# Changing a minibinder against a Chamaesiphon retroviral aspartyl protease

The target is a retroviral aspartyl protease from Chamaesiphon, possibly a single domain of the protein.

Target sequence: MQQFDYVNVGDGLPSAPIISVEVTPPDWLNKTGKYQIEAFLDTGSDCTLIPLEIISSLELSIVDTAVEITGVAGGRVEGYACYANIWLGKKCVRAVRVYGCVSKSLDNRVLIGRDVLNQCCIEFDGVNSRLTIRD

Starting binder: RKKRFVRRRRLPLPKEELMRLLEENMENLIEMADEFMKNGGGSSDGDEELQGMYQYMQQIADLMERLANQ

Predicted complex (target, then binder):
């Protein structure tokens, strides 16, 4: 069981379920790169999005292109499909099909969608501004 | 007016681009299969390579289907 505090995101805005995560290459790439980054946990997202910088930094393999992502950055952006492991603290969700997007459109964060969240048991406690990931 | 949900959808690709993706994914699959054979298979690393090969095979099948429907 792991607990994370919500993060303050600006004056006048409610605190948000943003946590630090680690992105690593999928096991089959046999690479040791690690990328620590803040991630927004978003039950309103079909998919998990990563900034393009992570793809280049970890040398991830793009397996598909011409994926349209809507609802981000006030419009539509192109997504580049690749696979990665997502570490929510000590819990790893492996071989997630993530979509790389221009880093600015993601405000330099990972957006964790239902593809990952549905593999976790997460309690969002807004009264105490924290979340708990259960094993 | 516009929904707030983040969603993905696939856009059509020109035949040339589908062929390029297919070639790339096939090259990666072949490289992974070569590494699997060199490592003797059946190790814990071999299980990871089999998972990767499965993912690439699914992607290749999808690309081939999309090409066939051009």
């Amino acid at each position: 069981m792991q607990q994370f505090d919500y993060v303050n995101v600006g004056d006048g805005l409610p605190s948000a379920p943003i946590i630090s995560v680690e992105v690593t290459p999928p096991d089959w790439l046999n690479k040791t790169g690690k990328y620590q980054i803040e991630a927004f946990l978003d039950t309103g997202s079909d998919c998990t999005l990563i900034p393009l910088e992570i793809i280049s930094s970890l040398e991830l393999s793009i397996v598909d292109t011409a994926v349209e992502i809507t609802g981000v950055a006030g419009g539509r952006v192109e997504g580049y499909a690749c696979y990665a492991n997502i570490w929510l603290g000590k819990k790893c969700v492996r071989a997630v099909r993530v979509y790389g997007c221009v880093s600015k459109s993601l405000d330099n964060r990972v957006l964790i969608g239902r593809d990952v969240l549905n593999q976790c048991c997460i309690e969002f406690d807004g009264v105490n501004s924290r979340l708990t990931i259960r094993d | 007016r516009k929904k707030r949900f983040v969603r993905r959808r696939r856009l059509p690709l020109p035949k040339e681009e589908l062929m390029r993706l297919l070639e790339e994914n096939m090259e990666n699959l072949i490289e992974m299969a070569d590494e699997f054979m060199k490592n003797g298979g059946g190790s814990s690393d071999g299980d990871e390579e089999l998972q990767g090969m499965y993912q690439y095979m699914q992607q290749i099948a999808d690309l081939m289907e999309r090409l066939a429907n051009q």

All structures and binding outcomes here are computed estimates, and none has been measured.

## V6F/L13F/N28L

The binder's Val6 lies in a loop, hydrogen bonding through its backbone to the target's Gly44 and Asp46 and packing against Ser45, Gly71, Val72 and Leu111. Binder Leu13, also in a loop, rests on target Ala66, while Asn28 in the first helix grazes target Ser61.

The predicted call on V6F/L13F/N28L is much weaker binding, so we keep the starting binder. No reliable pose emerges. Phenylalanine may be too bulky for the space around Val6, but the other changes could equally be responsible.

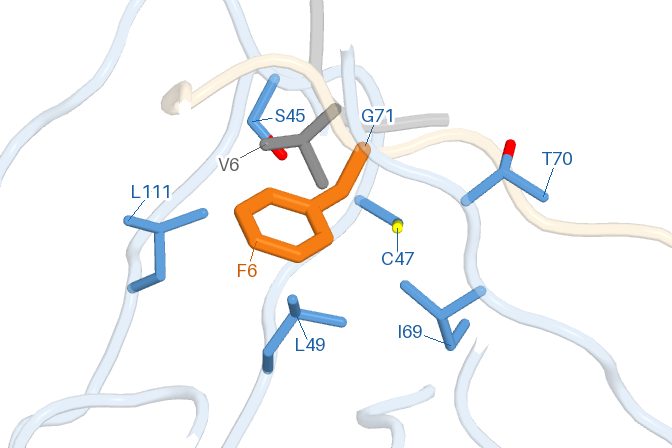
V6F beside target Ser45, Leu49, Gly71 and Leu111, with the old side chain gray, the new one orange and target residues blue. These views use one predicted model apiece and draw its polar contacts as dashes; a bond that most other predictions lack is treated as absent in the text.

## G52L/Q59E

Both positions are in the binder's second helix. Gly52 hardly reaches the target's Trp28, while Gln59 packs on target Val63 and hydrogen bonds to its backbone and to Asp64 and Arg97.

Under G52L/Q59E, interaction with the target is predicted to be favored, and this becomes the best design so far. Leu52 fills in against the target's Pro26, Trp28 and Tyr83. Glu59 forms a salt bridge with target Arg97 and hydrogen bonds to Tyr83, though it sits near the like charge of Asp64. Burying hydrophobic surface and pairing charges are both plausible gains.

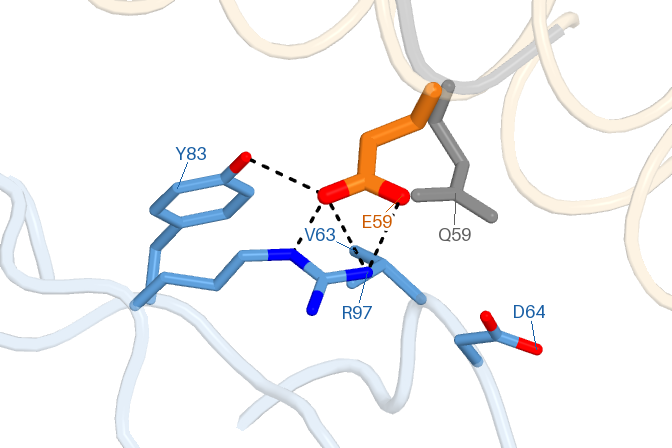
Q59E with target Val63, Asp64, Tyr83 and Arg97.

## F5D/R8V/Q55H

The binder's loop residue Phe5 only brushes target Gly44, Thr70 and Gly71. Arg8, on the binder's strand, packs on target Cys47 and Tyr99 and hydrogen bonds to the latter. Gln55, in the second helix, lies on target Tyr83 and bonds to the Ala95 backbone.

Introduced into the binder, F5D/R8V/Q55H improves the predicted affinity, and all three changes are carried forward. Asp5 remains peripheral, and His55 keeps the Tyr83 packing without the hydrogen bond. Val8 sits against target Cys47, Val67 and Tyr99, and binder Val6 now reaches target Leu49. Valine suits both a strand and this largely nonpolar patch, which may explain the gain, though its share is not isolated.

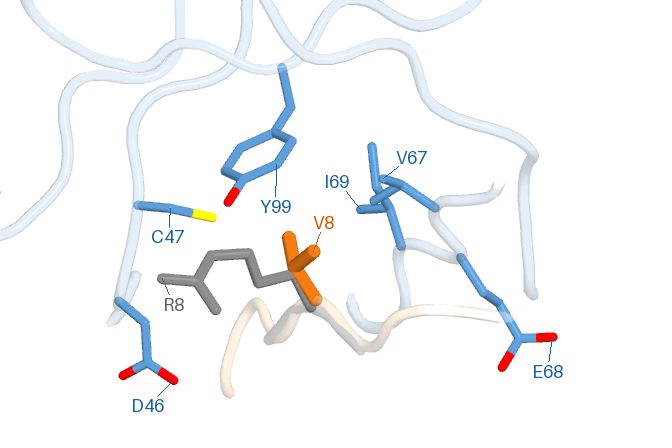
R8V among target Cys47, Val67, Ile69 and Tyr99.

## R7G/E35H

The binder's Arg7 pairs its strand backbone with target Thr70. Glu35, in the first helix, has no lasting contact with the target.

Relative to the best design so far, R7G/E35H seems to leave predicted complex formation unaffected, and it is not kept. Gly7 still bonds to target Thr70, and His35 packs on target Leu29. The backbone probably matters more than the side chain at position 7, unless the changes offset each other.

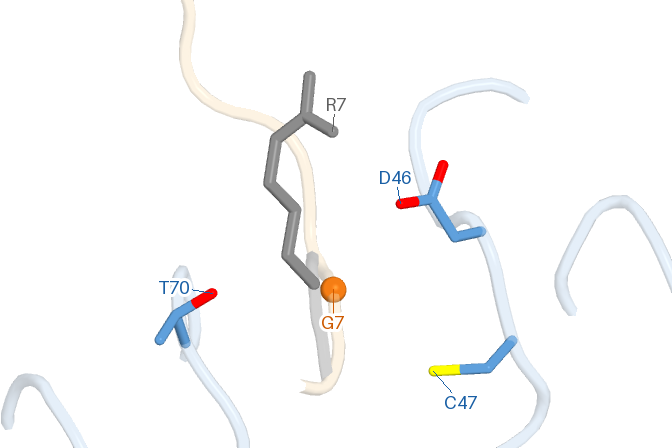
R7G near target Asp46, Cys47 and Thr70.

## D5P/R9K/L63N

The binder's Asp5 skims the target around Gly71, and Leu63 in the second helix makes no steady contact. Arg9, on the strand, engages target Glu68 through backbone pairing, packing and a salt bridge, while lying near the positive Arg76.

With D5P/R9K/L63N present, the binder's hold is expected to stay about the same, and we leave these changes behind. Pro5 and Asn63 contribute little contact. Lys9 retains only the backbone pairing, while binder Glu35 and Phe36 pick up target Trp28, perhaps compensating.

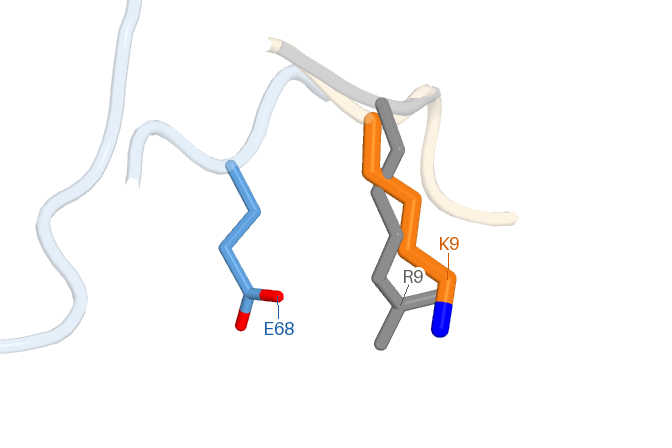
R9K beside target Glu68.

## L21W/H55T

Leu21, in the binder's first helix, packs on target Asp64, and His55 in the second lies against target Tyr83.

After L21W/H55T, the binder is predicted to hold on far more loosely than the best design so far, and the pair is dropped. There is no trustworthy pose to inspect. Tryptophan could crowd the target's Asp64 loop, or threonine, a poorer helix former, could fall short of Tyr83.

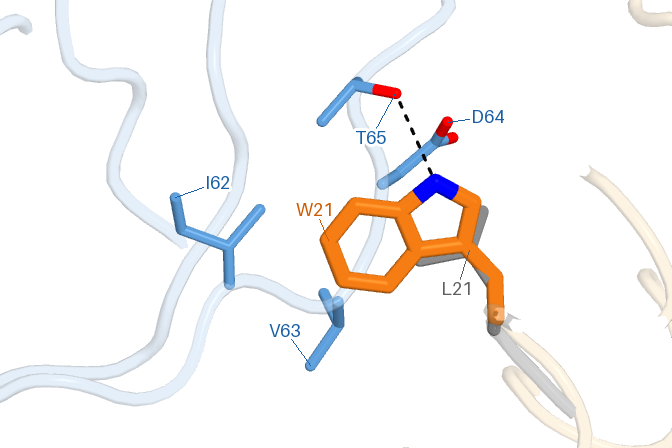
L21W beside target Ile62, Val63, Asp64 and Thr65.

## V6P/M32V

The binder's Val6 bonds to the target backbone at Gly44 and Asp46 and nestles among Ser45, Leu49, Val72 and Leu111. Met32, in the first helix, packs on target Trp28.

The prediction for V6P/M32V is reduced binding, so neither change stays. Pro6 makes only glancing contact with target Asp46 and Thr70, and Val32 loses Trp28. Binder Arg7 finds new contacts, evidently not enough. Proline has no backbone NH to donate and valine is shorter than methionine, so both changes could cost something.

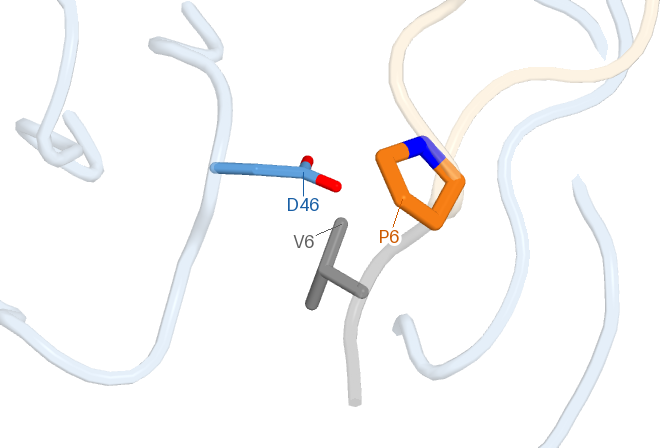
V6P near target Asp46, with the old binder laid onto the new pose.

## D45E/E48Y

Asp45, in a binder loop, has no steady partner. Glu48, in the second helix, packs on and forms a salt bridge with target Arg94, but also lies close to the negative Asp27.

Under D45E/E48Y, the modelled interaction is favored, making this the best design so far. Glu45 stays clear of the target, while Tyr48 packs on target Asp27 and Arg94. Tyrosine is the likelier contributor: it gives up the salt bridge but removes a repulsion and offers a broad ring to both neighbors.

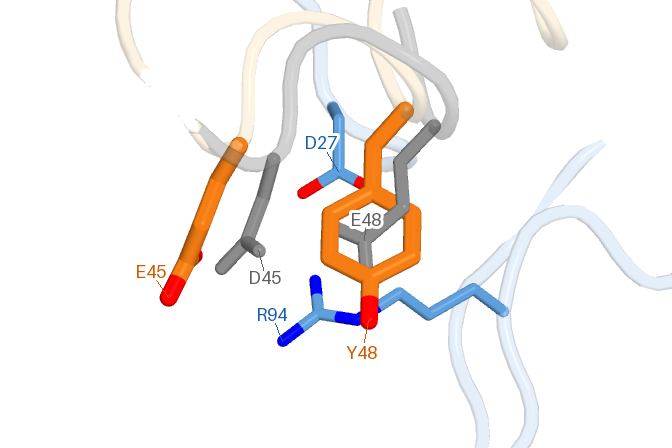
E48Y and D45E, with target Asp27 and Arg94.

## R9K/E35R

The binder's Arg9 still packs and pairs its charge with target Glu68. In the current model, binder Glu35 hydrogen bonds to target Trp28 and Asn30.

Introducing R9K/E35R compromises the predicted affinity, and the design is set aside. Lys9 again keeps just the backbone pairing. Arg35 packs on target Trp28 and Asn30 and bonds to the Trp28 backbone, while binder Glu31 loses that tryptophan. Since R9K was tolerated in other company, the loss may come from position 35 or from the combination.

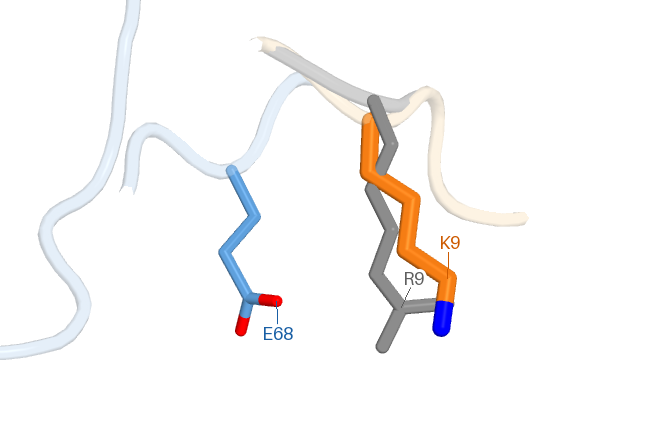
R9K next to target Glu68.

## R9K/M32V

This design alters both Arg9, the binder's partner for target Glu68, and Met32, which rests on target Trp28.

Against the best design so far, R9K/M32V appears to strongly disfavor complex formation in the prediction, and it is discarded. Lys9 loses the side-chain contacts with Glu68, and Val32 misses Trp28. Binder Asn28 also leaves target Trp28, and Leu52 leaves Tyr83. Shortening Met32 may loosen the helices' seating, with the weaker strand contact adding to it.

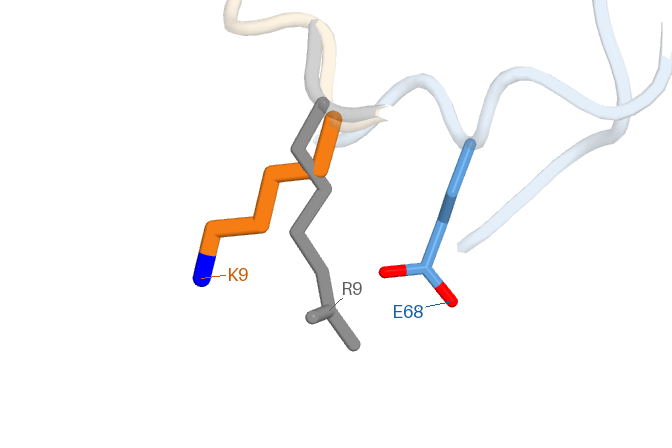
R9K and target Glu68.

## L52I/E59I

In the binder's second helix, Leu52 covers target Pro26, Trp28 and Tyr83. Glu59 packs on target Val63 and Tyr83, hydrogen bonds to Tyr83 and pairs with Arg97.

With L52I/E59I present, the binder's hold is expected to loosen greatly, so both stay out. The model settles on no dependable pose. Isoleucine cannot replace the polar bonds of Glu59, and its branching near the backbone may fit poorly at 52.

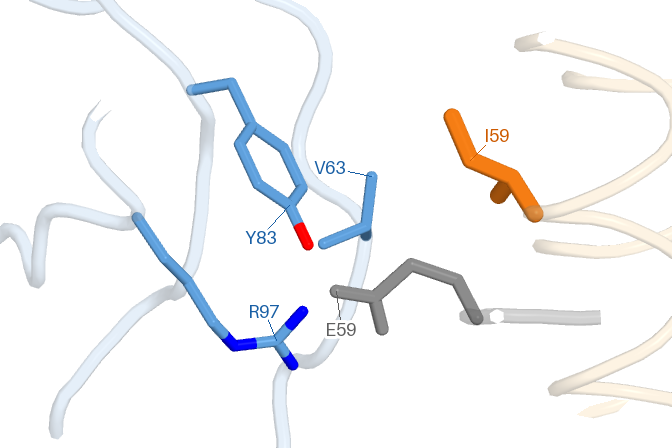
E59I with target Val63, Tyr83 and Arg97.

## V8F/L52F/R66Y

The binder's Val8 sits on target Cys47, Val67 and Tyr99, and Leu52 on Pro26, Trp28 and Tyr83. Arg66, late in the second helix, forms a salt bridge with target Asp64.

After V8F/L52F/R66Y, the predicted grip is far looser than that of the best design so far, which stands. No convincing pose is found. The rigid rings may overfill the sites at 8 and 52, and tyrosine removes the charge facing target Asp64, but these effects cannot be separated.

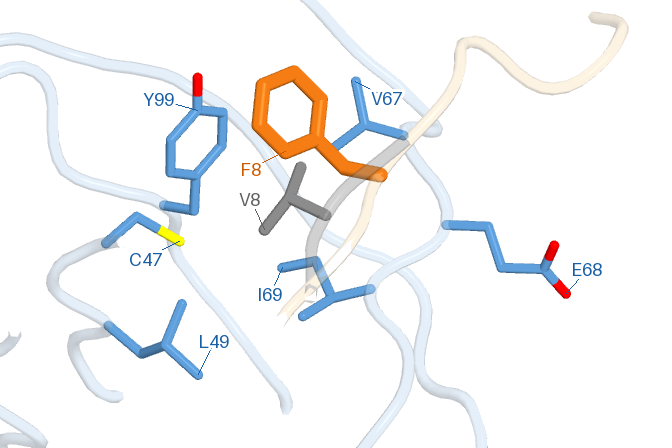
V8F among target Cys47, Leu49, Val67, Ile69 and Tyr99.

## D5E/E31M/E59P

The binder's Asp5 is at the edge of the interface, and Glu31 in the first helix packs on target Trp28. Glu59 links the second helix to target Val63, Tyr83 and Arg97.

The computed call on D5E/E31M/E59P is a large drop in binding, and none is retained. Glu5 stays marginal and Met31 packs on target Trp28 and Leu29, but Pro59 scarcely touches Tyr83 or Arg97. Binder Leu52 also loses target Pro26 and Tyr83. Proline is the main suspect, since it removes the polar bonds and probably distorts the helix.

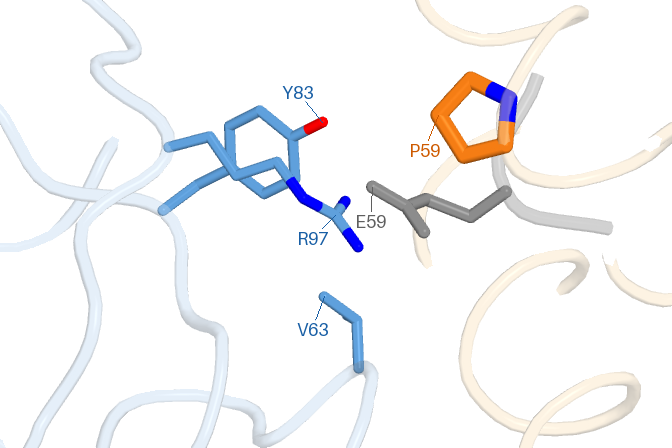
E59P beside target Val63, Tyr83 and Arg97.

## N25W/Y48I

Asn25, in the binder's first helix, packs on target Val63 and hydrogen bonds to its backbone. Binder Tyr48 lies against target Asp27 and Arg94.

Under N25W/Y48I, interaction is predicted to be heavily disfavored, and the design is not adopted. Trp25 touches target Val63 without the hydrogen bond, and Ile48 trades Arg94 for Trp28. The pose shifts, taking binder Val8 off target Val67. Either change might have unseated the helices and moved the strand with them.

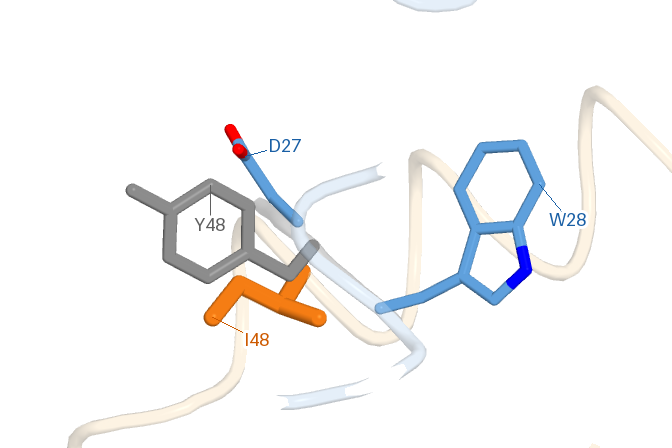
Y48I near target Asp27 and Trp28, with the old binder laid onto the new pose.

## L21R/M32D

Along the binder's first helix, Leu21 rests on target Asp64 and Met32 on target Trp28.

Put into the binder, L21R/M32D sharply lowers the predicted affinity, and it is not kept. Arg21 gains a salt bridge with target Asp64, but Asp32 loses Trp28. The pose moves, costing binder Asn25 its bond to target Val63 and Val8 its contact with Val67. A short, charged side chain is probably a poor substitute against the indole ring, and the new ion pair does not rescue it.

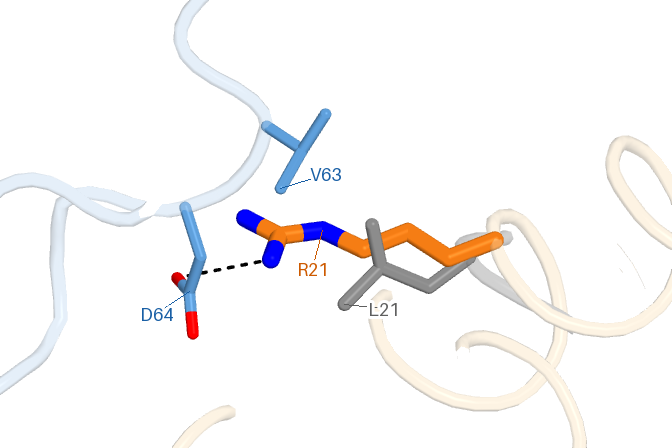
L21R near target Val63 and Asp64, with the old binder laid onto the new pose.

## D5P/V6P

In the binder's N-terminal loop, Asp5 grazes the target, while Val6 packs on target Ser45, Leu49, Val72 and Leu111.

Relative to the best design so far, D5P/V6P seems to disfavor predicted complex formation, and it is dropped. Pro5 remains peripheral, and Pro6 keeps target Ser45 and Leu111 but loses Leu49 and Val72. D5P was tolerated earlier, whereas both designs with V6P fall back, pointing to poorer packing at position 6.

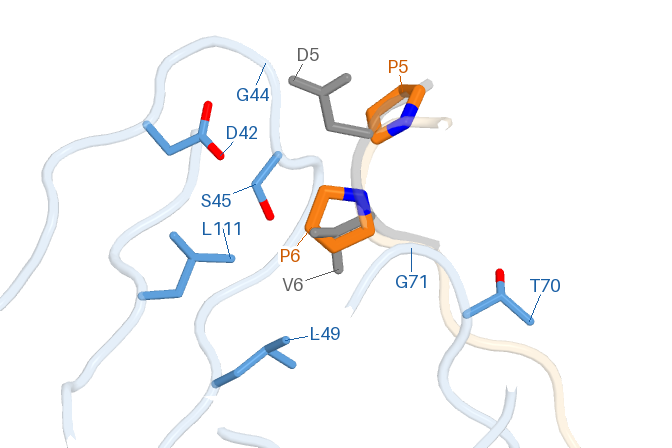
V6P and D5P, with target Gly44, Ser45, Leu49, Thr70, Gly71 and Leu111.

## The final design

The overall best carries F5D/R8V/D45E/E48Y/G52L/Q55H/Q59E. It is predicted to bind far better than the starting binder, with a confidently modelled interface.

Final binder: RKKRDVRVRRLPLPKEELMRLLEENMENLIEMADEFMKNGGGSSEGDYELQLMYHYMQEIADLMERLANQ

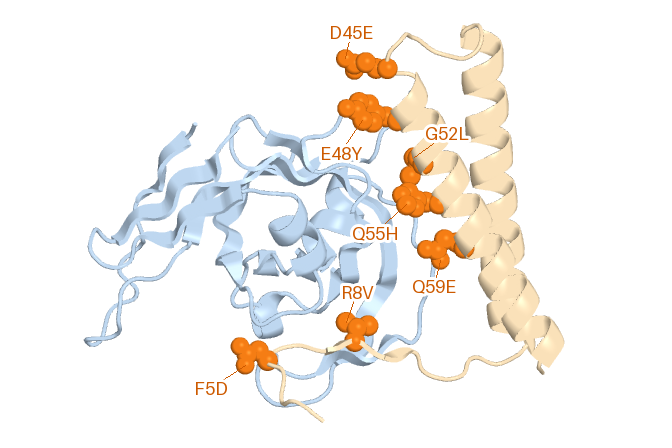
The final complex, with the target pale blue, the binder pale orange and side chains that differ from the start as orange spheres.

## What this target wants

The predictions favor a binder strand and adjoining loop whose backbone at 7, 9 and 11 pairs with the target's Thr70, Glu68 and Ala66. Compact hydrophobic side chains suit binder positions 6 and 8, both valine here. Arginine at 9 engages target Glu68 more fully than lysine does.

On the helices, they favor covering the target's Trp28 and Tyr83 with Met32, Leu52 and His55, and placing neutral Tyr48 against target Asp27 and Arg94. The favored polar anchors are binder Glu59 with target Tyr83 and Arg97, Asn25 with the Val63 backbone, and Arg66 with Asp64. Binder positions 5, 7 and 63 look more forgiving.

The predictions argue against proline at binder positions 6 or 59, short side chains at 32, isoleucine at 48, 52 or 59, and large aromatics at 6, 8, 21, 25 or 52. Each appeared alongside other changes, so these cautions are inferences from combinations.